# A helical minibinder against phosphoglycerate mutase

The starting design was a 64-residue, four-helix minibinder set against 2,3-bisphosphoglycerate-dependent phosphoglycerate mutase from Bacillota. All structures and binding outcomes described here were computed, not measured.

Target sequence: MTTIYFVRHAEPNYDNHDDLTRELTAKGLEDAKKVTEFLKDKGIQVAYSSPYKRAVDTIKDFTDKVGLEIQLETDFRERAVGAWVENFREYAMRQWSDFDYKLSGGECLREVQERNIRALQNVLKENDGKTLVIGTHGTALSTIINYYRPEFGYEDFLRIKDVMPWIVRFTFNDEECKMIEEIPTWSENHD

Starting design: SEEEDYQAFIRSLTPEELRVLKKVQSGEPLSEEDQRIFEEIKERAENEPEFGPAMRYQYKWNDA

Structure prediction before any mutation:
Amino acid sequence: MTTIYFVRHAEPNYDNHDDLTRELTAKGLEDAKKVTEFLKDKGIQVAYSSPYKRAVDTIKDFTDKVGLEIQLETDFRERAVGAWVENFREYAMRQWSDFDYKLSGGECLREVQERNIRALQNVLKENDGKTLVIGTHGTALSTIINYYRPEFGYEDFLRIKDVMPWIVRFTFNDEECKMIEEIPTWSENHD
Amino acid sequence: SEEEDYQAFIRSLTPEELRVLKKVQSGEPLSEEDQRIFEEIKERAENEPEFGPAMRYQYKWNDA
């Protein structure tokens, strides 16, 4: 049995328009400490992340405290939108109804899903029987869920699009997905 | 709201700029002229302070 905790990054600073370097806000850093509190007793042995700063920094407080190195995996990066659209809700709905739809300069969900699943399969082969954490992003993680649970679609994406951080636990027997569990301990609101 | 600010940005596009945006949205290849127009929209969006909230909305969706 292999257990993977996928962690969508906490709140980033949207005033930084550079995708690679966009950092967490002060609130995002505070929430990253809550991610640490959750992960600290899970027996995590291996850490991977998208190379994007917001994903790395969401789990870095945890990995520093337990002495794990974060292995960067580019294929866990977010879906590239690639341009402006007249209506983002219509864009998202179109992508979820047609996995081959993309803007000039962007990615479609099929491309995102294929690279994320390829990376996940390699992680599973290298880490059989271990418990892992993987830093990632909202749409990227949603395509992974969709691969194993095809009913996870547009309405599910809309439900989670503003949930940051967002943690999903996967359980595998070899490469067979046995369970997918959203961890319900976070709110998008700032009590 | 930032969504309202984003729609104001979209409404600020000239008819020619909107035509180019529609090509991008359809996945249609851009001519050299269309590419220049698209780059000019991009420069305006990134450099004019009035579009700050619209760009925050864009990047929220990019990270969604």

All four binder helices gathered around the target's Trp84, an aromatic loop residue, and the first two also met its Glu86. The fourth ran past target Tyr14, Asp15 and Phe88, bringing the binder's tail to target Arg8, Arg54 and Thr139. Each candidate was made from, and compared with, the best design so far, called the parent.

## 1. Tyr57Gln

As long as Tyr57Gln was included, the binder was predicted to fall far short of the parent. Tyr57, in the binder's fourth helix, had rested against target Phe88. With glutamine, no reliable binding arrangement emerged, suggesting that a flexible amide could not replace the aromatic pairing.

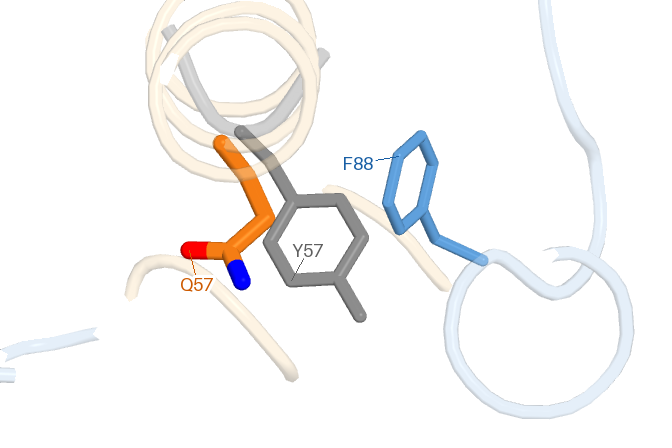
Tyr57Gln beside target Phe88, with the old side chain in gray, the new in orange and the target in blue. Only one of the repeated predictions is pictured each time, with dashes for its possible hydrogen bonds; the description keeps to bonds found in a majority of the models.

## 2. Phe9Met

The Phe9Met variant was dropped, with weaker predicted binding. Methionine still reached target Trp84 from the first helix, but the second helix lost its salt bridge to target Glu86 and a backbone hydrogen bond to target Ser104. A rigid ring may have seated the helices better.

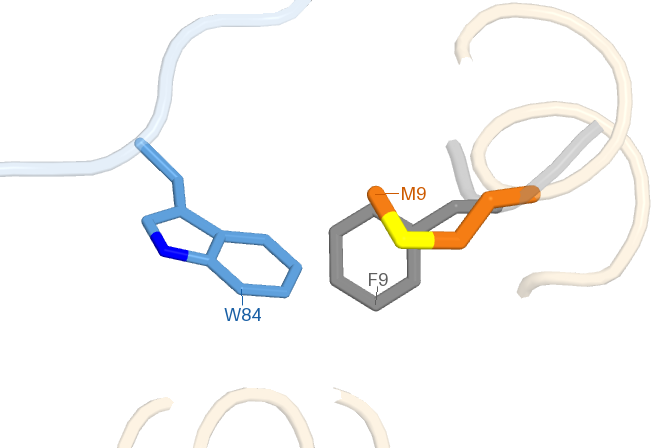
Phe9Met beside target Trp84.

## 3. Gly52Arg

Applied to this binder, Gly52Arg was predicted to benefit binding, and it was carried forward. Glycine had made no lasting contact, and arginine only grazed target Asp15. Attraction to that carboxylate may have helped, as may replacing a flexible glycine within the fourth helix.

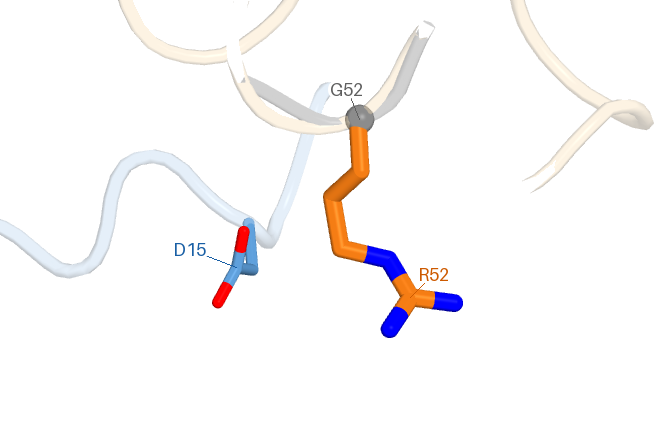
Gly52Arg near target Asp15.

## 4. Glu3Asp

With Glu3Asp included, the binder was expected to underperform the parent by a wide margin. In the parent, this first-helix glutamate formed a salt bridge with target Arg89. Aspartate kept the charge but held no contact, probably because it was one methylene too short.

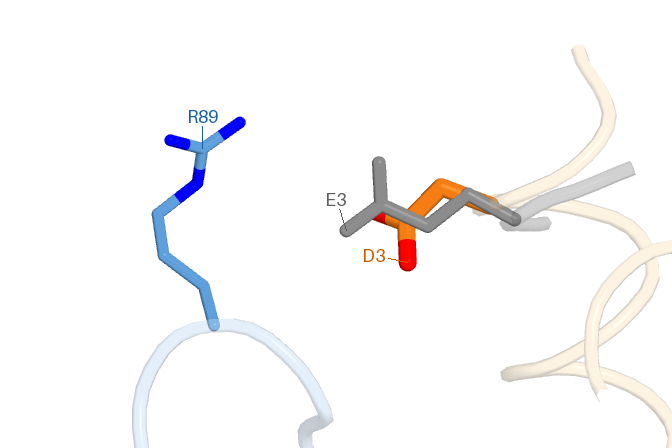
Glu3Asp near target Arg89.

## 5. Tyr6Phe/Arg56Val/Tyr59Arg

The Tyr6Phe/Arg56Val/Tyr59Arg variant was discarded, its modelled binding much weaker. In the binder's first helix, Phe6 lacked tyrosine's hydrogen bond to the target's Val85 backbone and its contact with Trp84. In the fourth, Val56 gave up the salt bridge to target Asp15, while Arg59 brought positive charge near target Arg22. No single swap could be blamed.

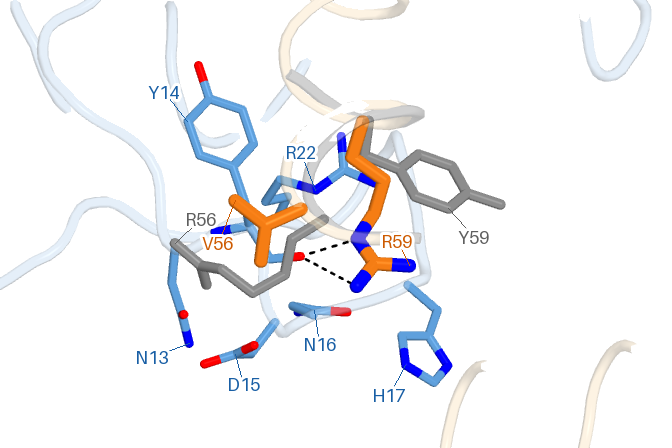
Arg56Val/Tyr59Arg with target Tyr14, Asp15, His17 and Arg22.

## 6. Lys22Arg/Val24Thr/Phe51Tyr

Applied together, Lys22Arg/Val24Thr/Phe51Tyr were predicted to improve binding, and all three entered the parent. In the binder's second helix, Arg22 kept the salt bridge to target Glu86 and added packing against it, while Thr24 only brushed target Ala83 and Ser104, which valine had engaged more fully. Binder position 51 stayed off the target. Arginine's broad guanidinium group was a plausible contributor, but its effect was not isolated.

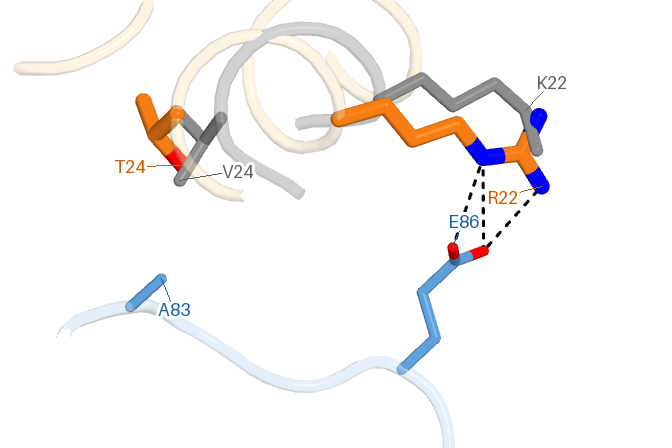
Lys22Arg/Val24Thr near target Ala83 and Glu86, with the old binder superimposed on the new pose.

## 7. Ile10Asn/Lys60Ile/Trp61Lys

As long as it carried Ile10Asn/Lys60Ile/Trp61Lys, the binder was predicted to trail far behind the parent. Binder Trp61 had nestled among target Phe88, Arg89, Ala92 and Lys161; Lys60 had lain against target Tyr14, and Ile10 had skimmed target Val85 and Glu86. The candidate could not be placed with confidence. Losing the large indole was a likely cause, though the other swaps may have contributed.

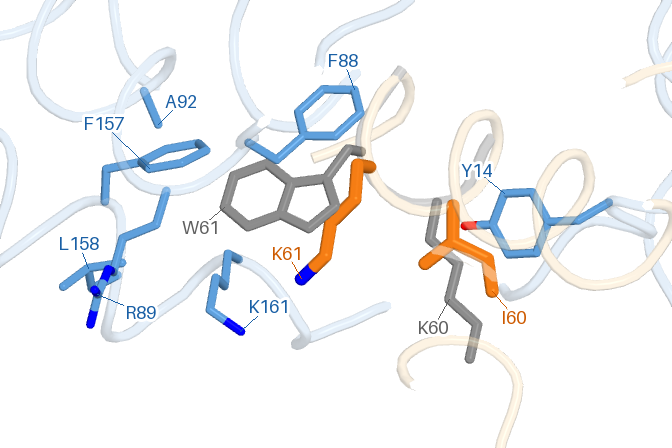
Lys60Ile/Trp61Lys with target Tyr14, Phe88, Arg89, Ala92 and Lys161.

## 8. Leu21Tyr

The Leu21Tyr variant was rejected, with far poorer computed binding. Tyrosine preserved leucine's contact with target Trp84 and added a hydrogen bond to the target's Glu86 backbone. However, binder Leu18 and Arg22 stopped packing against that glutamate, so the larger ring may have disturbed the second helix's fit.

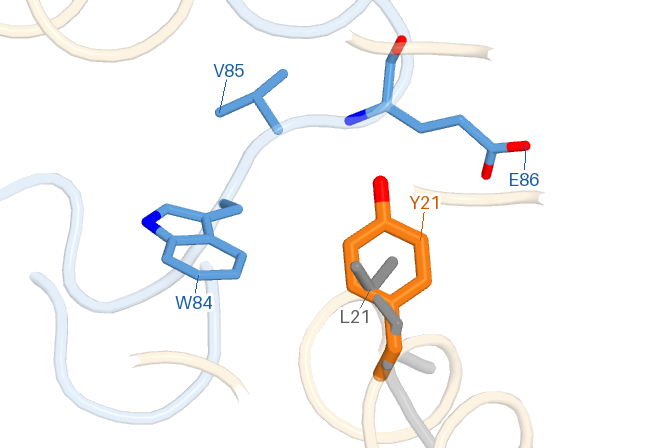
Leu21Tyr beside target Trp84, Val85 and Glu86.

## 9. Ala64Leu

Applied at the binder's C-terminus, Ala64Leu was predicted to be detrimental to binding. The backbone stayed bonded to target Thr139, but side-chain packing moved from target Phe157 to Lys161. Binder Trp61 lost contact with that lysine, and binder Asp63 lost its hydrogen bond to target Arg8, suggesting that extra bulk displaced the tail.

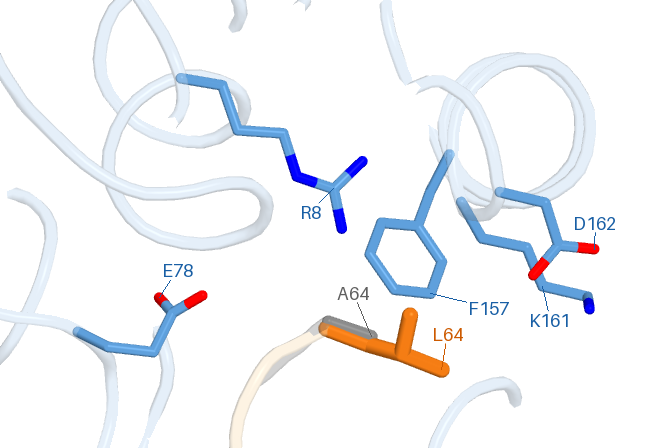
Ala64Leu with target Arg8, Phe157 and Lys161.

## 10. Thr24Ile

With Thr24Ile included, the binder was expected to track the parent closely, and threonine stayed. Isoleucine restored this second-helix position's packing against target Ala83 and its backbone hydrogen bond with target Ser104. Those contacts apparently added little.

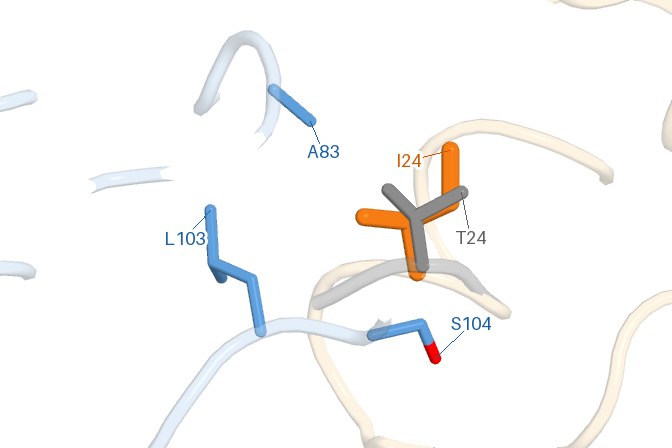
Thr24Ile near target Ala83, Leu103 and Ser104, with the old binder superimposed on the new pose.

## 11. Glu46His

The Glu46His variant was a keeper, predicted to bind better, and became the parent. Glutamate, in the third helix, had both touched and hydrogen-bonded to target His17. Histidine gave up the bond but lay against target His17 and Trp84 together. Packing against both rings may have outweighed that loss and the withdrawal of binder Ile41 from the tryptophan.

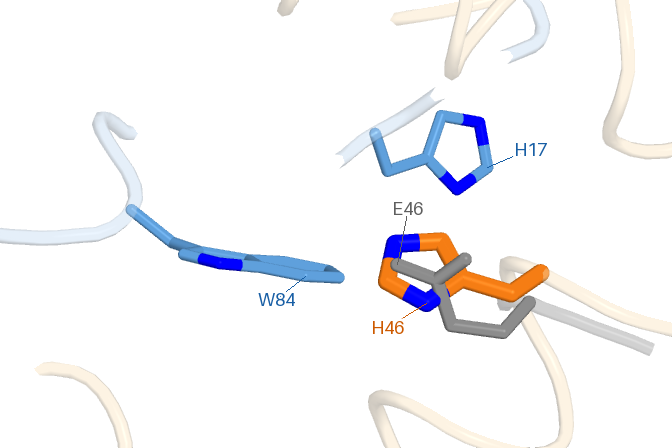
Glu46His with target His17 and Trp84.

## 12. Glu3Arg/Phe9Arg/Gly27Glu

Applied to this parent, Glu3Arg/Phe9Arg/Gly27Glu was predicted to be severely detrimental to binding. Binder Arg3 replaced the salt bridge to target Arg89 with a meeting of like charges. Arg9 still touched target Trp84, and Glu27, in a binder loop, found no stable partner. Repulsion and the lost phenyl ring both fitted earlier results, but their shares could not be separated.

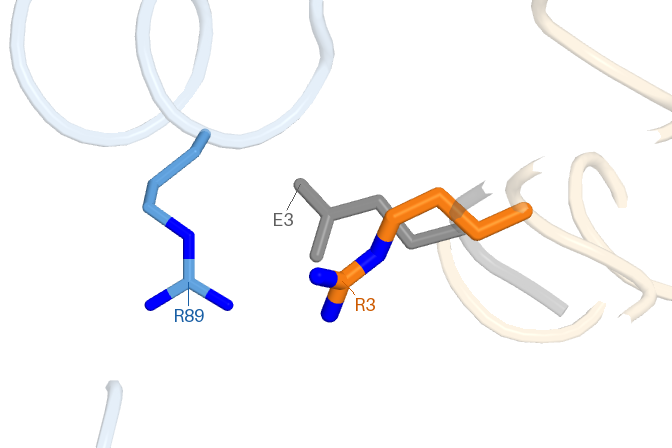
Glu3Arg near target Arg89.

## 13. Ala64Lys

As long as Ala64Lys was present, the binder was predicted to bind far less well than the parent. The terminal lysine kept the backbone bonds to target Thr139 and gained a salt bridge with target Asp162, but also approached the positive target Lys161. Since leucine had lost ground too, size was a likely problem, perhaps compounded by repulsion.

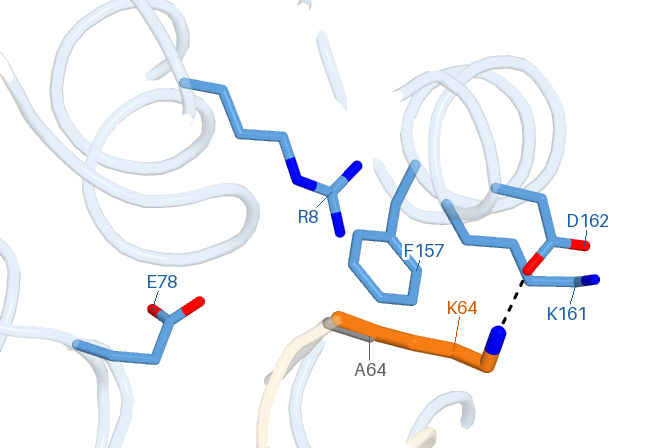
Ala64Lys with target Phe157, Lys161 and Asp162.

## 14. Tyr59Ser

The Tyr59Ser variant brought no clear gain or loss in predicted binding and was not retained. Tyrosine had leaned on target Tyr14 and His17 from the fourth helix. Serine still touched the former and hydrogen-bonded to both, so polar contacts may have compensated for the missing ring.

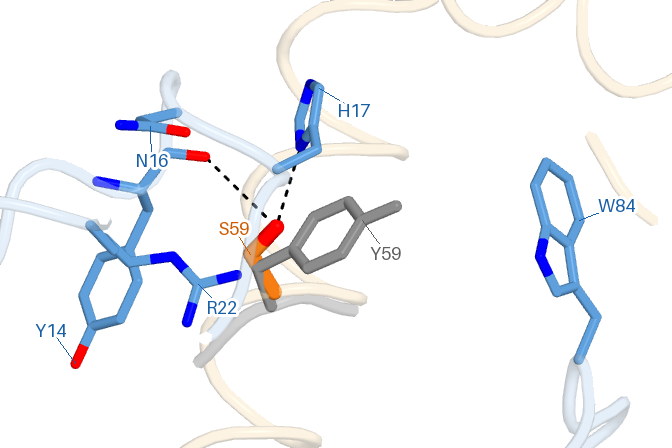
Tyr59Ser with target Tyr14, His17 and Arg22.

## 15. Gln7Asn

Applied to the first helix, Gln7Asn was predicted to be neutral for binding, and glutamine remained. The shorter amide lost the hydrogen bond to the target's Glu86 backbone. That bond seemed dispensable, perhaps because water could satisfy the same groups.

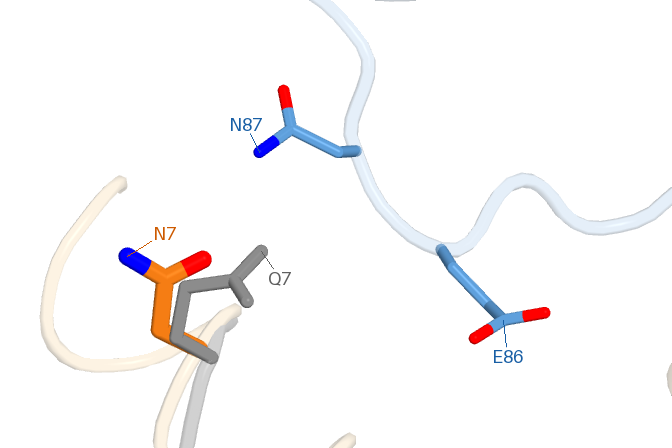
Gln7Asn near target Glu86 and Asn87.

## 16. Gln25Glu

With Gln25Glu included, the binder was expected to underperform the parent. This second-helix glutamine had hydrogen-bonded to the target backbone at Trp84 and Ser104. Glutamate found other partners, including target Val85 and Leu103, but placed its negative charge beside target Glu86. That repulsion, with the loss of binder Glu3's salt bridge, probably outweighed the gains.

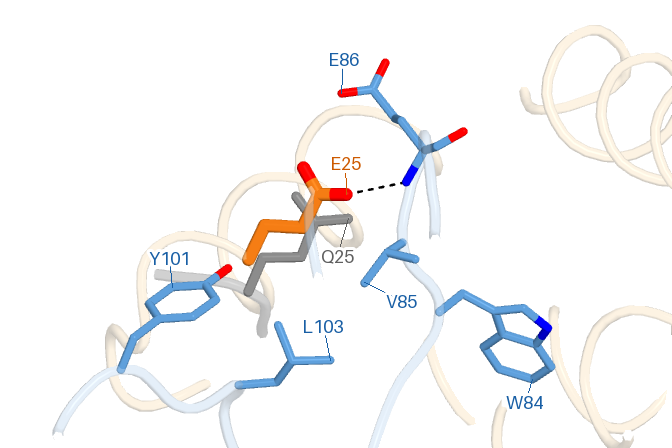
Gln25Glu near target Trp84, Val85, Glu86 and Leu103, with the old binder superimposed on the new pose.

## 17. Ile10Lys

The Ile10Lys variant was dropped, with much weaker predicted binding. Lysine kept isoleucine's packing against target Glu86 and added a salt bridge. Along the same helix, however, binder Glu3 let go of target Arg89, and binder Tyr6 lost its hydrogen bond to target Val85. The new ion pair may have pulled the first helix out of position.

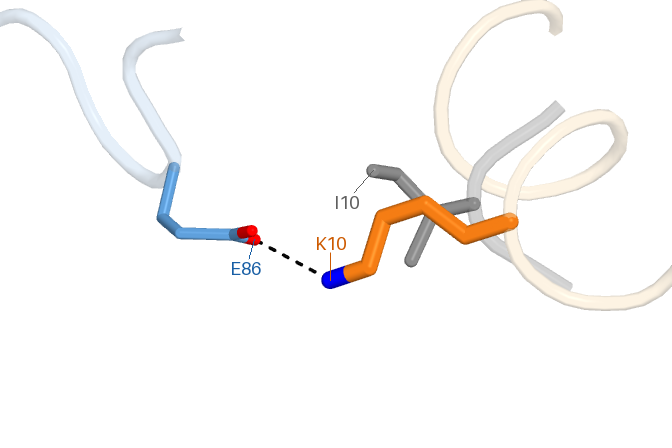
Ile10Lys beside target Glu86, with the old binder superimposed on the new pose.

## 18. Arg56Gln

Applied to the fourth helix, Arg56Gln was predicted to leave binding about the same, and arginine stayed. Glutamine still lay against target Tyr14 and replaced the salt bridge to target Asp15 with a hydrogen bond, apparently an adequate substitute.

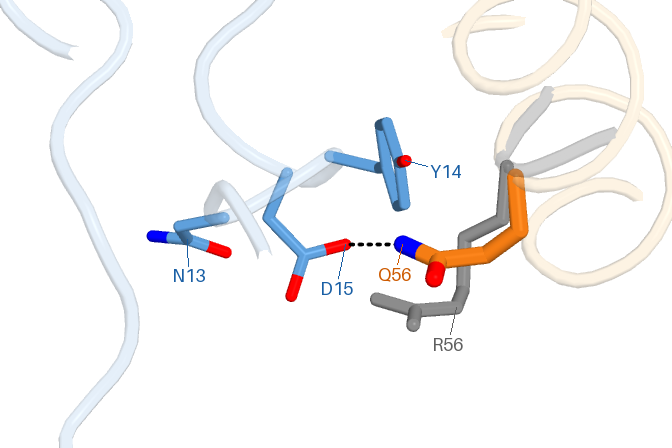
Arg56Gln with target Asn13, Tyr14 and Asp15.

## The resulting design and the target's preferences

The best design combined Lys22Arg/Val24Thr/Glu46His/Phe51Tyr/Gly52Arg. It was predicted to bind far better than the starting design, through a confidently modelled interface in which binder Arg52 now formed a salt bridge with target Asp15.

Final design: SEEEDYQAFIRSLTPEELRVLRKTQSGEPLSEEDQRIFEEIKERAHNEPEYRPAMRYQYKWNDA

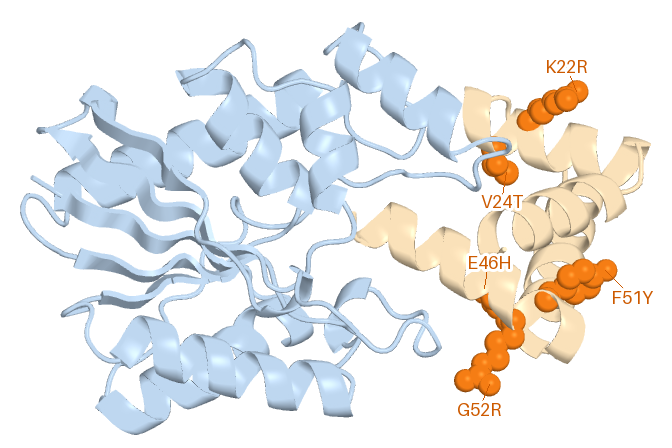
The final complex, with the target in pale blue, the binder in pale orange and side chains that differ from the start as orange spheres.

The predictions favored close packing around the target's aromatic residues. Target Trp84 was best served by rings at binder positions 9 and 46 and leucine at 21, and target Phe88 by binder Tyr57, accompanied by Tyr6 and Trp61. Complementary charges surrounded this core: a full-length glutamate at binder position 3 for target Arg89, arginines at 22 and 52 for target Glu86 and Asp15, and the untested Asp63 for target Arg22 and Arg54. At binder position 64, a small alanine fared best, its backbone bonded to target Thr139.

Binder positions 7, 56 and 59 tolerated smaller polar residues, and 24 accepted threonine or isoleucine. The predictions disfavored extra bulk at 21 or 64, a shortened acid at 3, lysine at 10, and like charges beside target Glu86, Arg89 or Lys161. A new hydrogen bond or salt bridge was no assurance of better predicted binding when established contacts were lost elsewhere.